# Recognising an Acidic Surface on a DUF2795 Protein

A surface crowded with aspartate and glutamate poses a problem of solvation. Carboxylates hold water tightly, and a binder that covers them must compensate for the water it displaces. The target here, a bacterial DUF2795 domain-containing protein, presented such a surface across its loops and helices to an antibody Fv. Nothing was measured at the bench: all structures and effects on binding were computed predictions.

Target sequence: MTRGLGGNSPANVQKYLSGVGYPADKQDLIEAARRNDAPDEVMQTIRKLPEDHYGGPQDVMKGYGEIE

Starting Fv: VH: EVQLLESGGGLVQPGGSLRLSCAASGFTFSSHEMSWVRQAPGKGLEWVSSISMRLGNTYYADSVKGRFTISRDNSKNTLYLQMNSLRAEDTAVYYCARFPRSSSDSPDGRGVWGQGTTVTVSS VL: QAVLTQPASLSASPGASASLTCTLRSGFSERINTVYWYQQKPGSPPQYLLRYHSDSNKQQGSGVPSRFSGSKDASANAGILLISGLQSEDEADYYCMIRLGMNWVFGGGTKLTVL

Here is the predicted structure of the unmutated complex.
Amino acid sequence: MTRGLGGNSPANVQKYLSGVGYPADKQDLIEAARRNDAPDEVMQTIRKLPEDHYGGPQDVMKGYGEIE
Amino acid sequence: EVQLLESGGGLVQPGGSLRLSCAASGFTFSSHEMSWVRQAPGKGLEWVSSISMRLGNTYYADSVKGRFTISRDNSKNTLYLQMNSLRAEDTAVYYCARFPRSSSDSPDGRGVWGQGTTVTVSS
Amino acid sequence: QAVLTQPASLSASPGASASLTCTLRSGFSERINTVYWYQQKPGSPPQYLLRYHSDSNKQQGSGVPSRFSGSKDASANAGILLISGLQSEDEADYYCMIRLGMNWVFGGGTKLTVL
């Protein structure tokens, strides 16, 4: 889906984390996104997530809201 | 210079309560998960509790669940540990710790420990 | 039965090498990911030495000499701290730490004696 923002919405980010095993650290999220061929914008968003460890997808969603 | 300074330790009777504080300086406190670790006299290190940097998630060792509450005030650069229903086995030096990040090469990704504050639970 | 097992003590001669192991007990489905190592001398708080996940993802602590290094033994589900060129000041307690689930776990510690 190409909604003009380059694909870094919360739902789009989660799409590229398919198959990640939680609990996960940030490197696990990065590796999962790479395996799913995430575009650079999604990769940048994942690198900007604030926490170092994530207990589940809900923590990724909360982290997305804290970017900046 | 990165520093963590614990306070609030002391002598307390079994069943009592104590609140520990940890003042952080020299780094962006709100960008780090923070932890408490304790060490009983002559024993090894035991992780007690951790709190996420911004998400409000808290984690506890089984030995302290339901008795201890970790919290933080990012506006004051301060970490807290409320300890209730204290037992003799809670006697230890309590360290405030910033654990290393799992994937960052930057200096703020390195671990830092405070000097500790002593809690003695004794009749 | 400890979750992370470290030998209680280890002795080695000055100038030799010491290999300190940190093994996750069998019965856990998790594999050791990143291993964190700490040194503690009597009367002092622990100090961060290094972390090791892989050769492309590792970090030396501030001021920690390169003779301290980390590795993993995947078949044993163990982290390893190697100290080469042992010096008398390396005599200390050494702790490993991992994240297991969302909790942290320390090993029981190894007392290293340099004699």
């Amino acid at each position: 889906m190409t909604r003009g923002l380059g694909g870094n919405s919360p739902a789009n980010v989660q799409k590229y984390l398919s198959g990640v095993g939680y609990p996960a650290d940030k490197q696990d999220l990065i590796e999962a996104a790479r395996r799913n061929d995430a575009p650079d914008e999604v990769m940048q968003t994942i690198r900007k997530l604030p926490e170092d460890h994530y207990g589940g997808p809900q923590d990724v969603m909360k982290g997305y809201g804290e970017i900046e | 210079e990165v520093q963590l300074l614990e306070s609030g330790g002391g002598l307390v009777q079994p069943g009592g309560s104590l609140r520990l504080s940890c003042a952080a300086s020299g780094f962006t406190f709100s960008s780090h998960e923070m932890s408490w670790v304790r060490q009983a006299p002559g024993k090894g290190l035991e992780w007690v509790s951790s709190i996420s940097m911004r998400l409000g998630n808290t984690y506890y060792a089984d030995s302290v669940k339901g008795r201890f509450t970790i919290s933080r005030d990012n506006s004051k650069n301060t970490l807290y540990l409320q300890m209730n229903s204290l037992r003799a086995e809670d006697t230890a030096v309590y360290y405030c710790a910033r654990f290393p990040r799992s994937s960052s090469d930057s200096p703020d990704g390195r671990g830092v420990w405070g000097q500790g504050t002593t809690v003695t639970v004794s009749s | 039965q400890a979750v992370l097992t470290q030998p209680a003590s280890l002795s080695a001669s000055p100038g030799a090498s010491a290999s300190l192991t940190c093994t996750l007990r069998s019965g856990f489905s998790e594999r050791i990911n990143t291993v964190y190592w700490y040194q503690q001398k009597p009367g002092s708080p622990p100090q961060y030495l290094l972390r090791y996940h892989s050769d492309s993802n590792k970090q030396q602590g501030s001021g920690v000499p390169s003779r301290f290094s980390g590795s993993k033994d995947a078949s044993a589900n163990a982290g390893i701290l190697l100290i080469s060129g042992l010096q008398s000041e390396d005599e200390a307690d050494y702790y490993c730490m991992i994240r297991l689930g969302m909790n942290w776990v320390f090993g029981g510690g190894t007392k290293l004696t340099v004699l």

The prefixes H: and L: mark the binder's heavy and light chains, and unprefixed residues belong to the target. Numbering is sequential along each chain. Each round was compared with the baseline, the best design up to that point.

## The heavy-chain loops at E51 and D52

Round 1 combined H:N57F in CDR-H2 with H:R101K in CDR-H3, and the predicted result was an improvement. The asparagine had hydrogen-bonded to D59 and K62, whereas the phenylalanine lay against those residues as well as E51 and Y54. Charged side chains have hydrocarbon stems on which a ring can rest. The lysine preserved the arginine's salt bridge to D52. Neither mutation could be credited separately, and both entered the baseline.

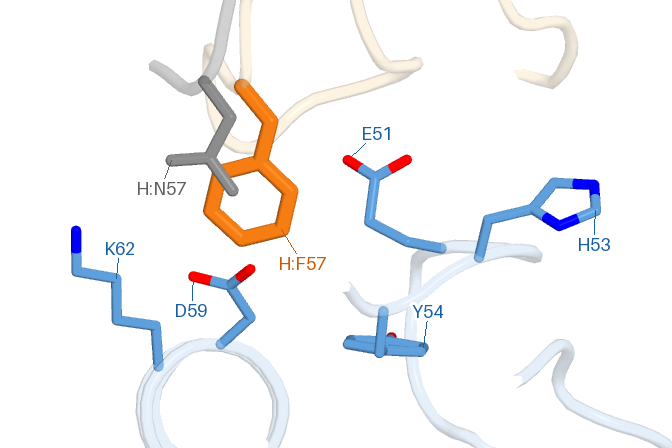
H:N57F beside E51, H53, Y54, D59 and K62, with the old side chain gray, the new one orange and target residues blue. These views use one predicted model apiece and draw its polar contacts as dashes; the text follows the consensus of the predictions, so the two can differ.

Carrying H:M53S, the binder of round 2 was expected to attach more firmly. Methionine had leaned on E51 and D52. Serine kept the main-chain hydrogen bond to E51 and added side-chain bonds to E51 and the backbone of P50. Nearby, H:S102 gained hydrogen bonds to D52 as H:K101 lost its salt bridge. A small hydroxyl apparently suited this polar loop better than a long thioether, and the mutation was kept.

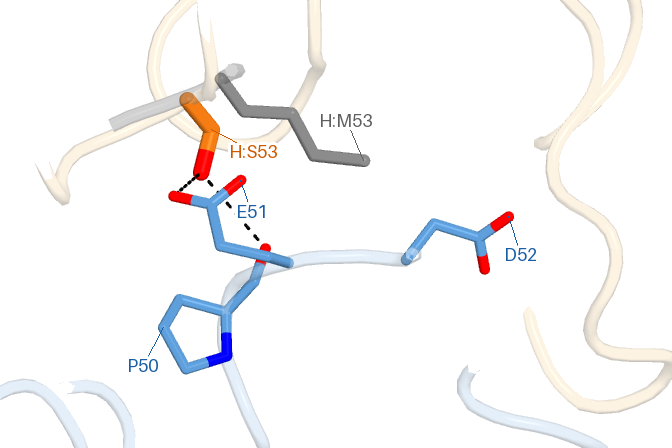
H:M53S with target residues P50, E51 and D52.

## Around D25 and H53

In round 3, given L:N33H in CDR-L1, predicted binding dropped sharply. The asparagine had only grazed D25 and D28. The variant could not be placed reliably on the target, so no contacts explained the loss. The baseline stood.

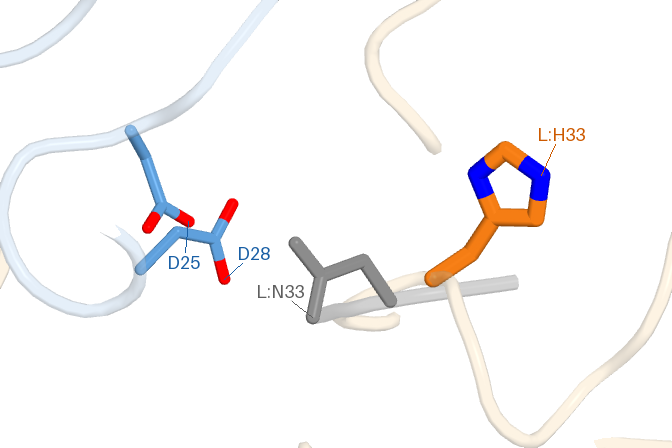
L:N33H near D25 and D28, with the variant laid onto the earlier design's pose.

Round 4 paired H:S102G with L:W104E and amounted to a large predicted setback. The serine had touched D25 and hydrogen-bonded to D52, while glycine merely skimmed D25 and H53. In CDR-L3, the tryptophan had rested against H53, and glutamate found no lasting partner. Lost hydrogen bonds, a lost ring or added negative charge near an acidic target could each have contributed. Neither mutation was retained.

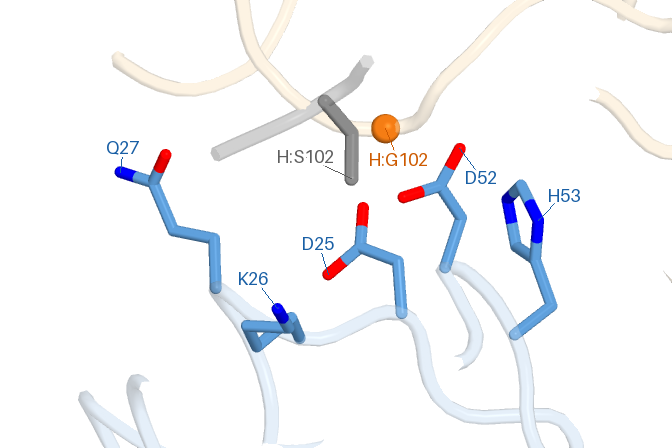
H:S102G among D25, K26, Q27, D52 and H53.

## CDR-H2 and CDR-L2 against the helices

With H:L55R in round 5, the binder was predicted to hold far less firmly. Leucine had nestled among P50, E51, K62, G63 and E66, its backbone bonded to E51. The arginine variant yielded no trustworthy model of the complex and was set aside. Despite the neighbouring glutamates, this niche probably called for a compact nonpolar group.

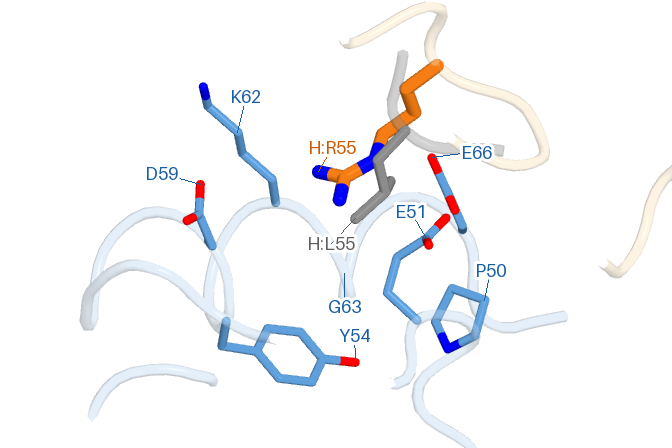
H:L55R amid P50, E51, K62, G63 and E66.

Computed binding rose in round 6 with L:H53K. This CDR-L2 histidine had made only glancing contact with E31, but lysine formed salt bridges with D25 and D28. H:S103 also gained contact with K26 and a main-chain hydrogen bond to D52. Lysine is longer than histidine and more dependably charged at neutral pH, which plausibly let it engage the acidic patch. It joined the baseline.

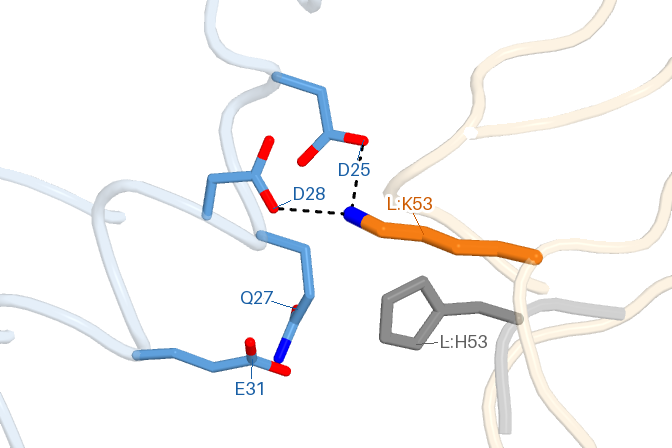
L:H53K with D25, Q27, D28 and E31.

For H:L55F in round 7, the modelled verdict was a large setback. Phenylalanine touched all of leucine's partners, and K62 too, but the main-chain hydrogen bond to E51 disappeared. Its neighbour H:R54 lost a hydrogen bond to the E66 backbone and a salt bridge to E68. The bulkier ring seemed to displace the loop, suggesting that hydrophobicity alone was insufficient. Leucine stayed.

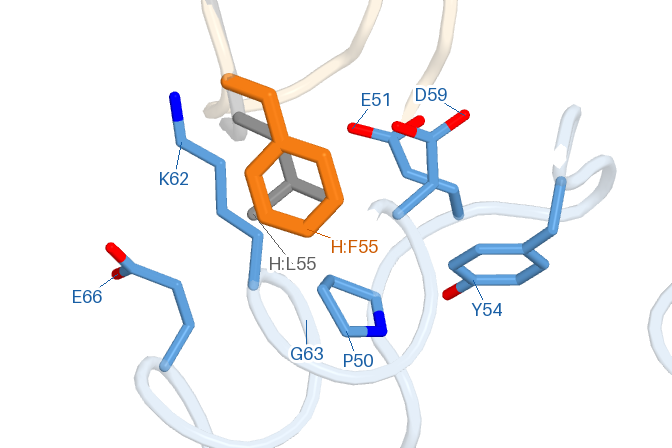
H:L55F amid P50, E51, K62, G63 and E66.

## Along the target loop from P50 to G55

Bearing H:S102L, the round 8 binder was expected to attach much less firmly. Leucine contacted D25, D52 and H53 and kept the main-chain bond to D52, but could not replace the hydroxyl's bonds to D25 and D52. Adjacent H:S103 lost its contacts with K26 and Q27 and its own main-chain bond to D52. Crowding carboxylates with a bulky hydrocarbon was the likely cost, and serine was retained.

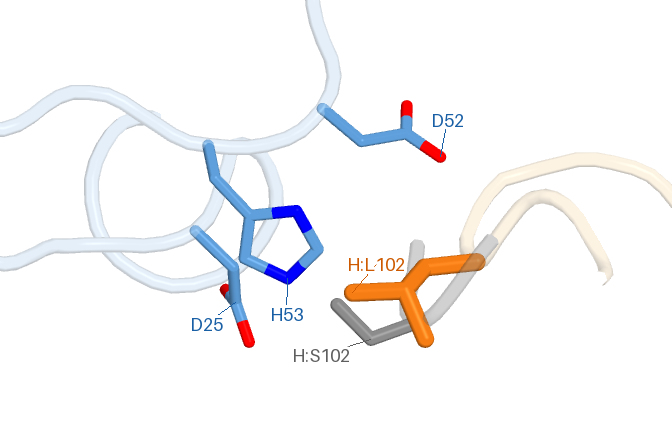
H:S102L beside D25, D52 and H53.

Given H:S53P in round 9, predicted binding fell steeply. Proline, which has neither a hydroxyl nor a backbone NH, touched E51 but made none of serine's hydrogen bonds to P50 and E51. H:R54 also lost its bonds to E51 and the E66 backbone. Together with round 2, this pointed to hydrogen bonding as the position's role, although proline may also have distorted the loop. The baseline was unchanged.

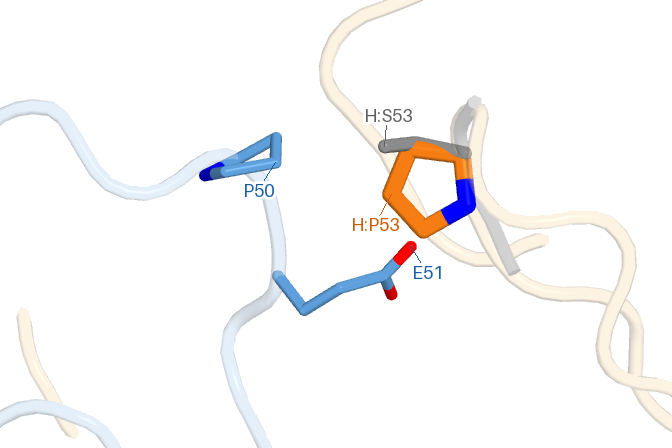
H:S53P next to P50 and E51.

Round 10 introduced L:M102V, a major setback by prediction. Methionine had stretched across H53, Y54 and G55, whereas valine only brushed P23 and H53. The hydrogen bonds from L:R99 to H53 and from H:R54 to the E66 backbone were lost as well. A short, branched side chain apparently lacked the necessary reach, so methionine remained.

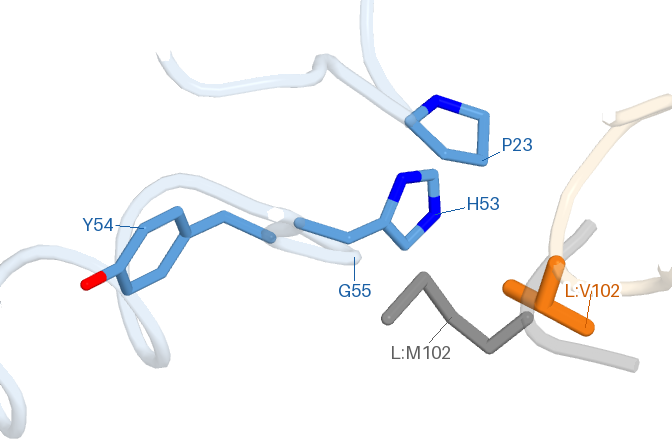
L:M102V with P23, H53, Y54 and G55.

Carrying H:S103I in round 11, the binder was predicted to attach about as firmly as before. Isoleucine kept contact with K26 but gave up serine's contact with Q27 and its hydrogen bonds to D52. The salt bridge from H:R54 to E68 and the hydrogen bond from H:S102 to D25 also vanished. The contacts did not explain why these losses were tolerated. With no clear gain, the baseline kept serine.

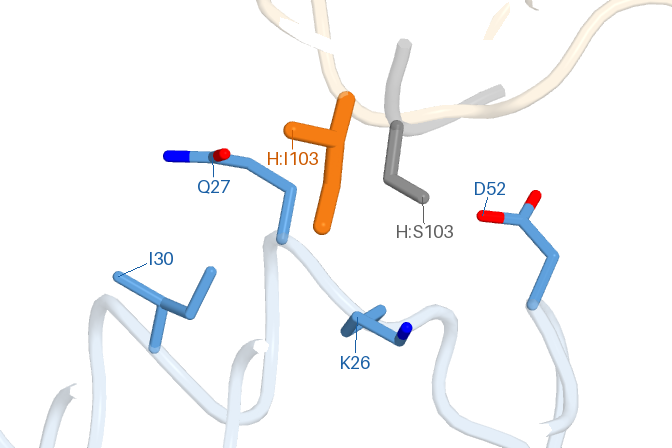
H:S103I among K26, Q27, I30 and D52.

## The flanks at D59 to E66 and at D25

Modelled binding dropped sharply in round 12, given H:F57V and H:S102R. Phenylalanine had rested on D59 and K62, and serine had bonded to D25 and D52. No dependable arrangement emerged for the variant, which was discarded. Valine may have been too short or arginine too large, but their effects could not be separated.

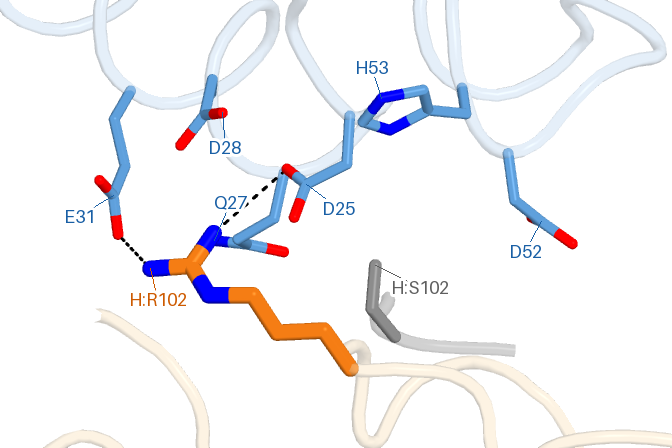
H:S102R with D25, Q27, D28, E31, D52 and H53.

Round 13 joined H:L55R to L:T34H, and the prediction was a large setback. Of leucine's partners, arginine retained only E66. Hydrogen bonds from H:S53 to P50, and from the backbone at heavy-chain positions 54 and 55 to E51, were lost. The histidine bonded to D25, which threonine had scarcely reached, and CDR-L1 gained contacts with P23. These additions apparently could not offset the loosening of CDR-H2, and neither mutation was kept.

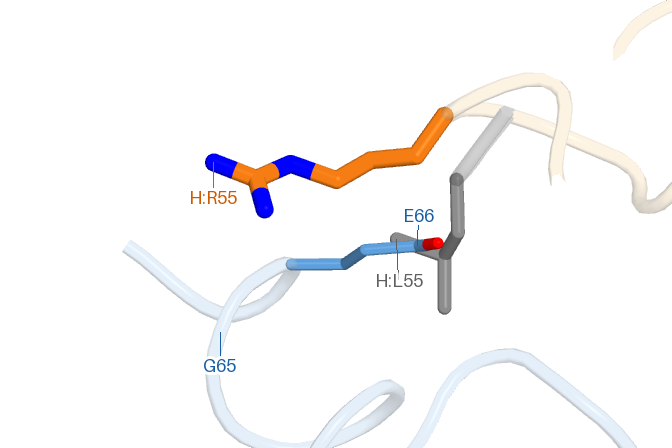
H:L55R near G65 and E66, with the old binder laid onto the new pose.

With H:S52T and H:F57L in round 14, the binder was expected to hold less firmly. Threonine touched E51 as serine had, while leucine kept phenylalanine's contact with D59 but not K62. H:L55 lost contact with P50, and H:R54 its bond to the E66 backbone. Reduced coverage of the helix was a possible cause, as was threonine's extra methyl group. The baseline stood.

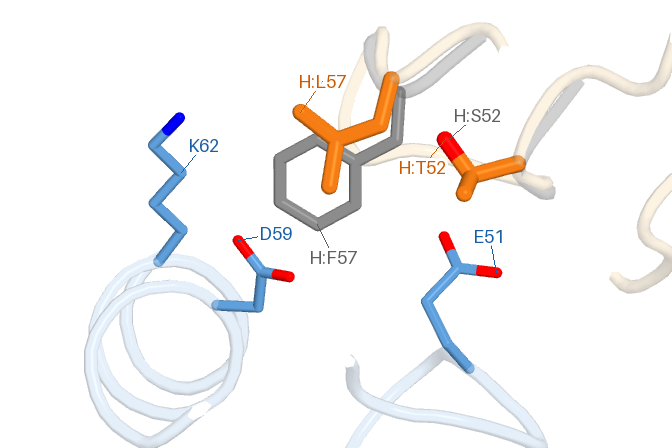
H:F57L and H:S52T with E51, D59 and K62.

In round 15, given H:L55R and L:T34Y, predicted binding fell far below the baseline. The mutations replaced the leucine lodged between P50 and E66 and a threonine at the fringe of D25, and the variant's placement was too uncertain to interpret. Arginine alone had been enough for a large loss in round 5, so tyrosine's own effect remained unknown. Both were left behind.

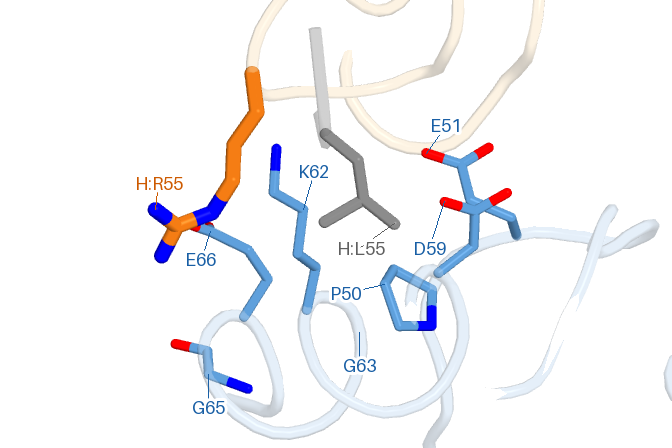
H:L55R near P50, E51, K62, G63 and E66, with the variant laid onto the earlier design's pose.

## The interface as a whole

The best design was the baseline established in round 6, carrying H:M53S, H:N57F, H:R101K and L:H53K. It was predicted to bind far better than the starting Fv, and its interface was modelled with confidence.

Final Fv: VH: EVQLLESGGGLVQPGGSLRLSCAASGFTFSSHEMSWVRQAPGKGLEWVSSISSRLGFTYYADSVKGRFTISRDNSKNTLYLQMNSLRAEDTAVYYCARFPKSSSDSPDGRGVWGQGTTVTVSS VL: QAVLTQPASLSASPGASASLTCTLRSGFSERINTVYWYQQKPGSPPQYLLRYKSDSNKQQGSGVPSRFSGSKDASANAGILLISGLQSEDEADYYCMIRLGMNWVFGGGTKLTVL

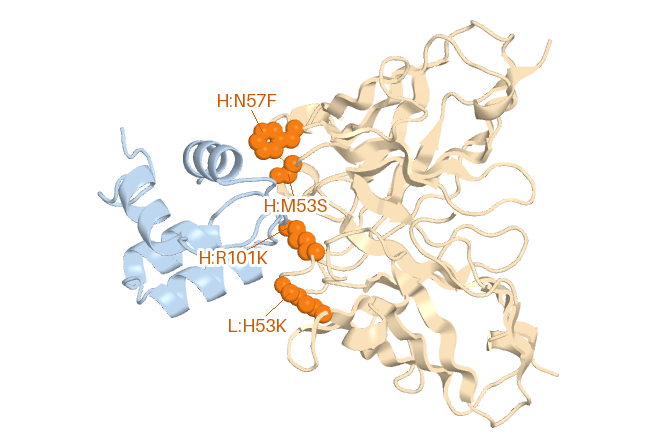
The final complex, with the target pale blue, the binder pale orange and side chains that differ from the start as orange spheres.

The predictions favored small hydrogen-bonding residues against the target's acidic loop: H:S53 at P50 and E51, and H:S102 at D52 and D25. They favored nonpolar side chains of particular shape alongside, with compact H:L55 between loop and helix and long, flexible L:M102 across H53 to G55. Positive charge was rewarded at L:K53, within reach of D25 and D28. An aromatic ring at H:F57 appeared useful over D59 and K62, although that position was never varied alone. H:R54 and L:R99 supplied further polar contacts but were not mutated, while H:S103 tolerated isoleucine.

The predictions disfavored arginine or phenylalanine in place of H:L55, proline at H:S53, leucine at H:S102, valine at L:M102 and, for unclear reasons, histidine at L:N33. Even on this acidic surface, they favored added positive charge only where it fitted without disturbing the close, hydrogen-bonded approach of the heavy-chain loops.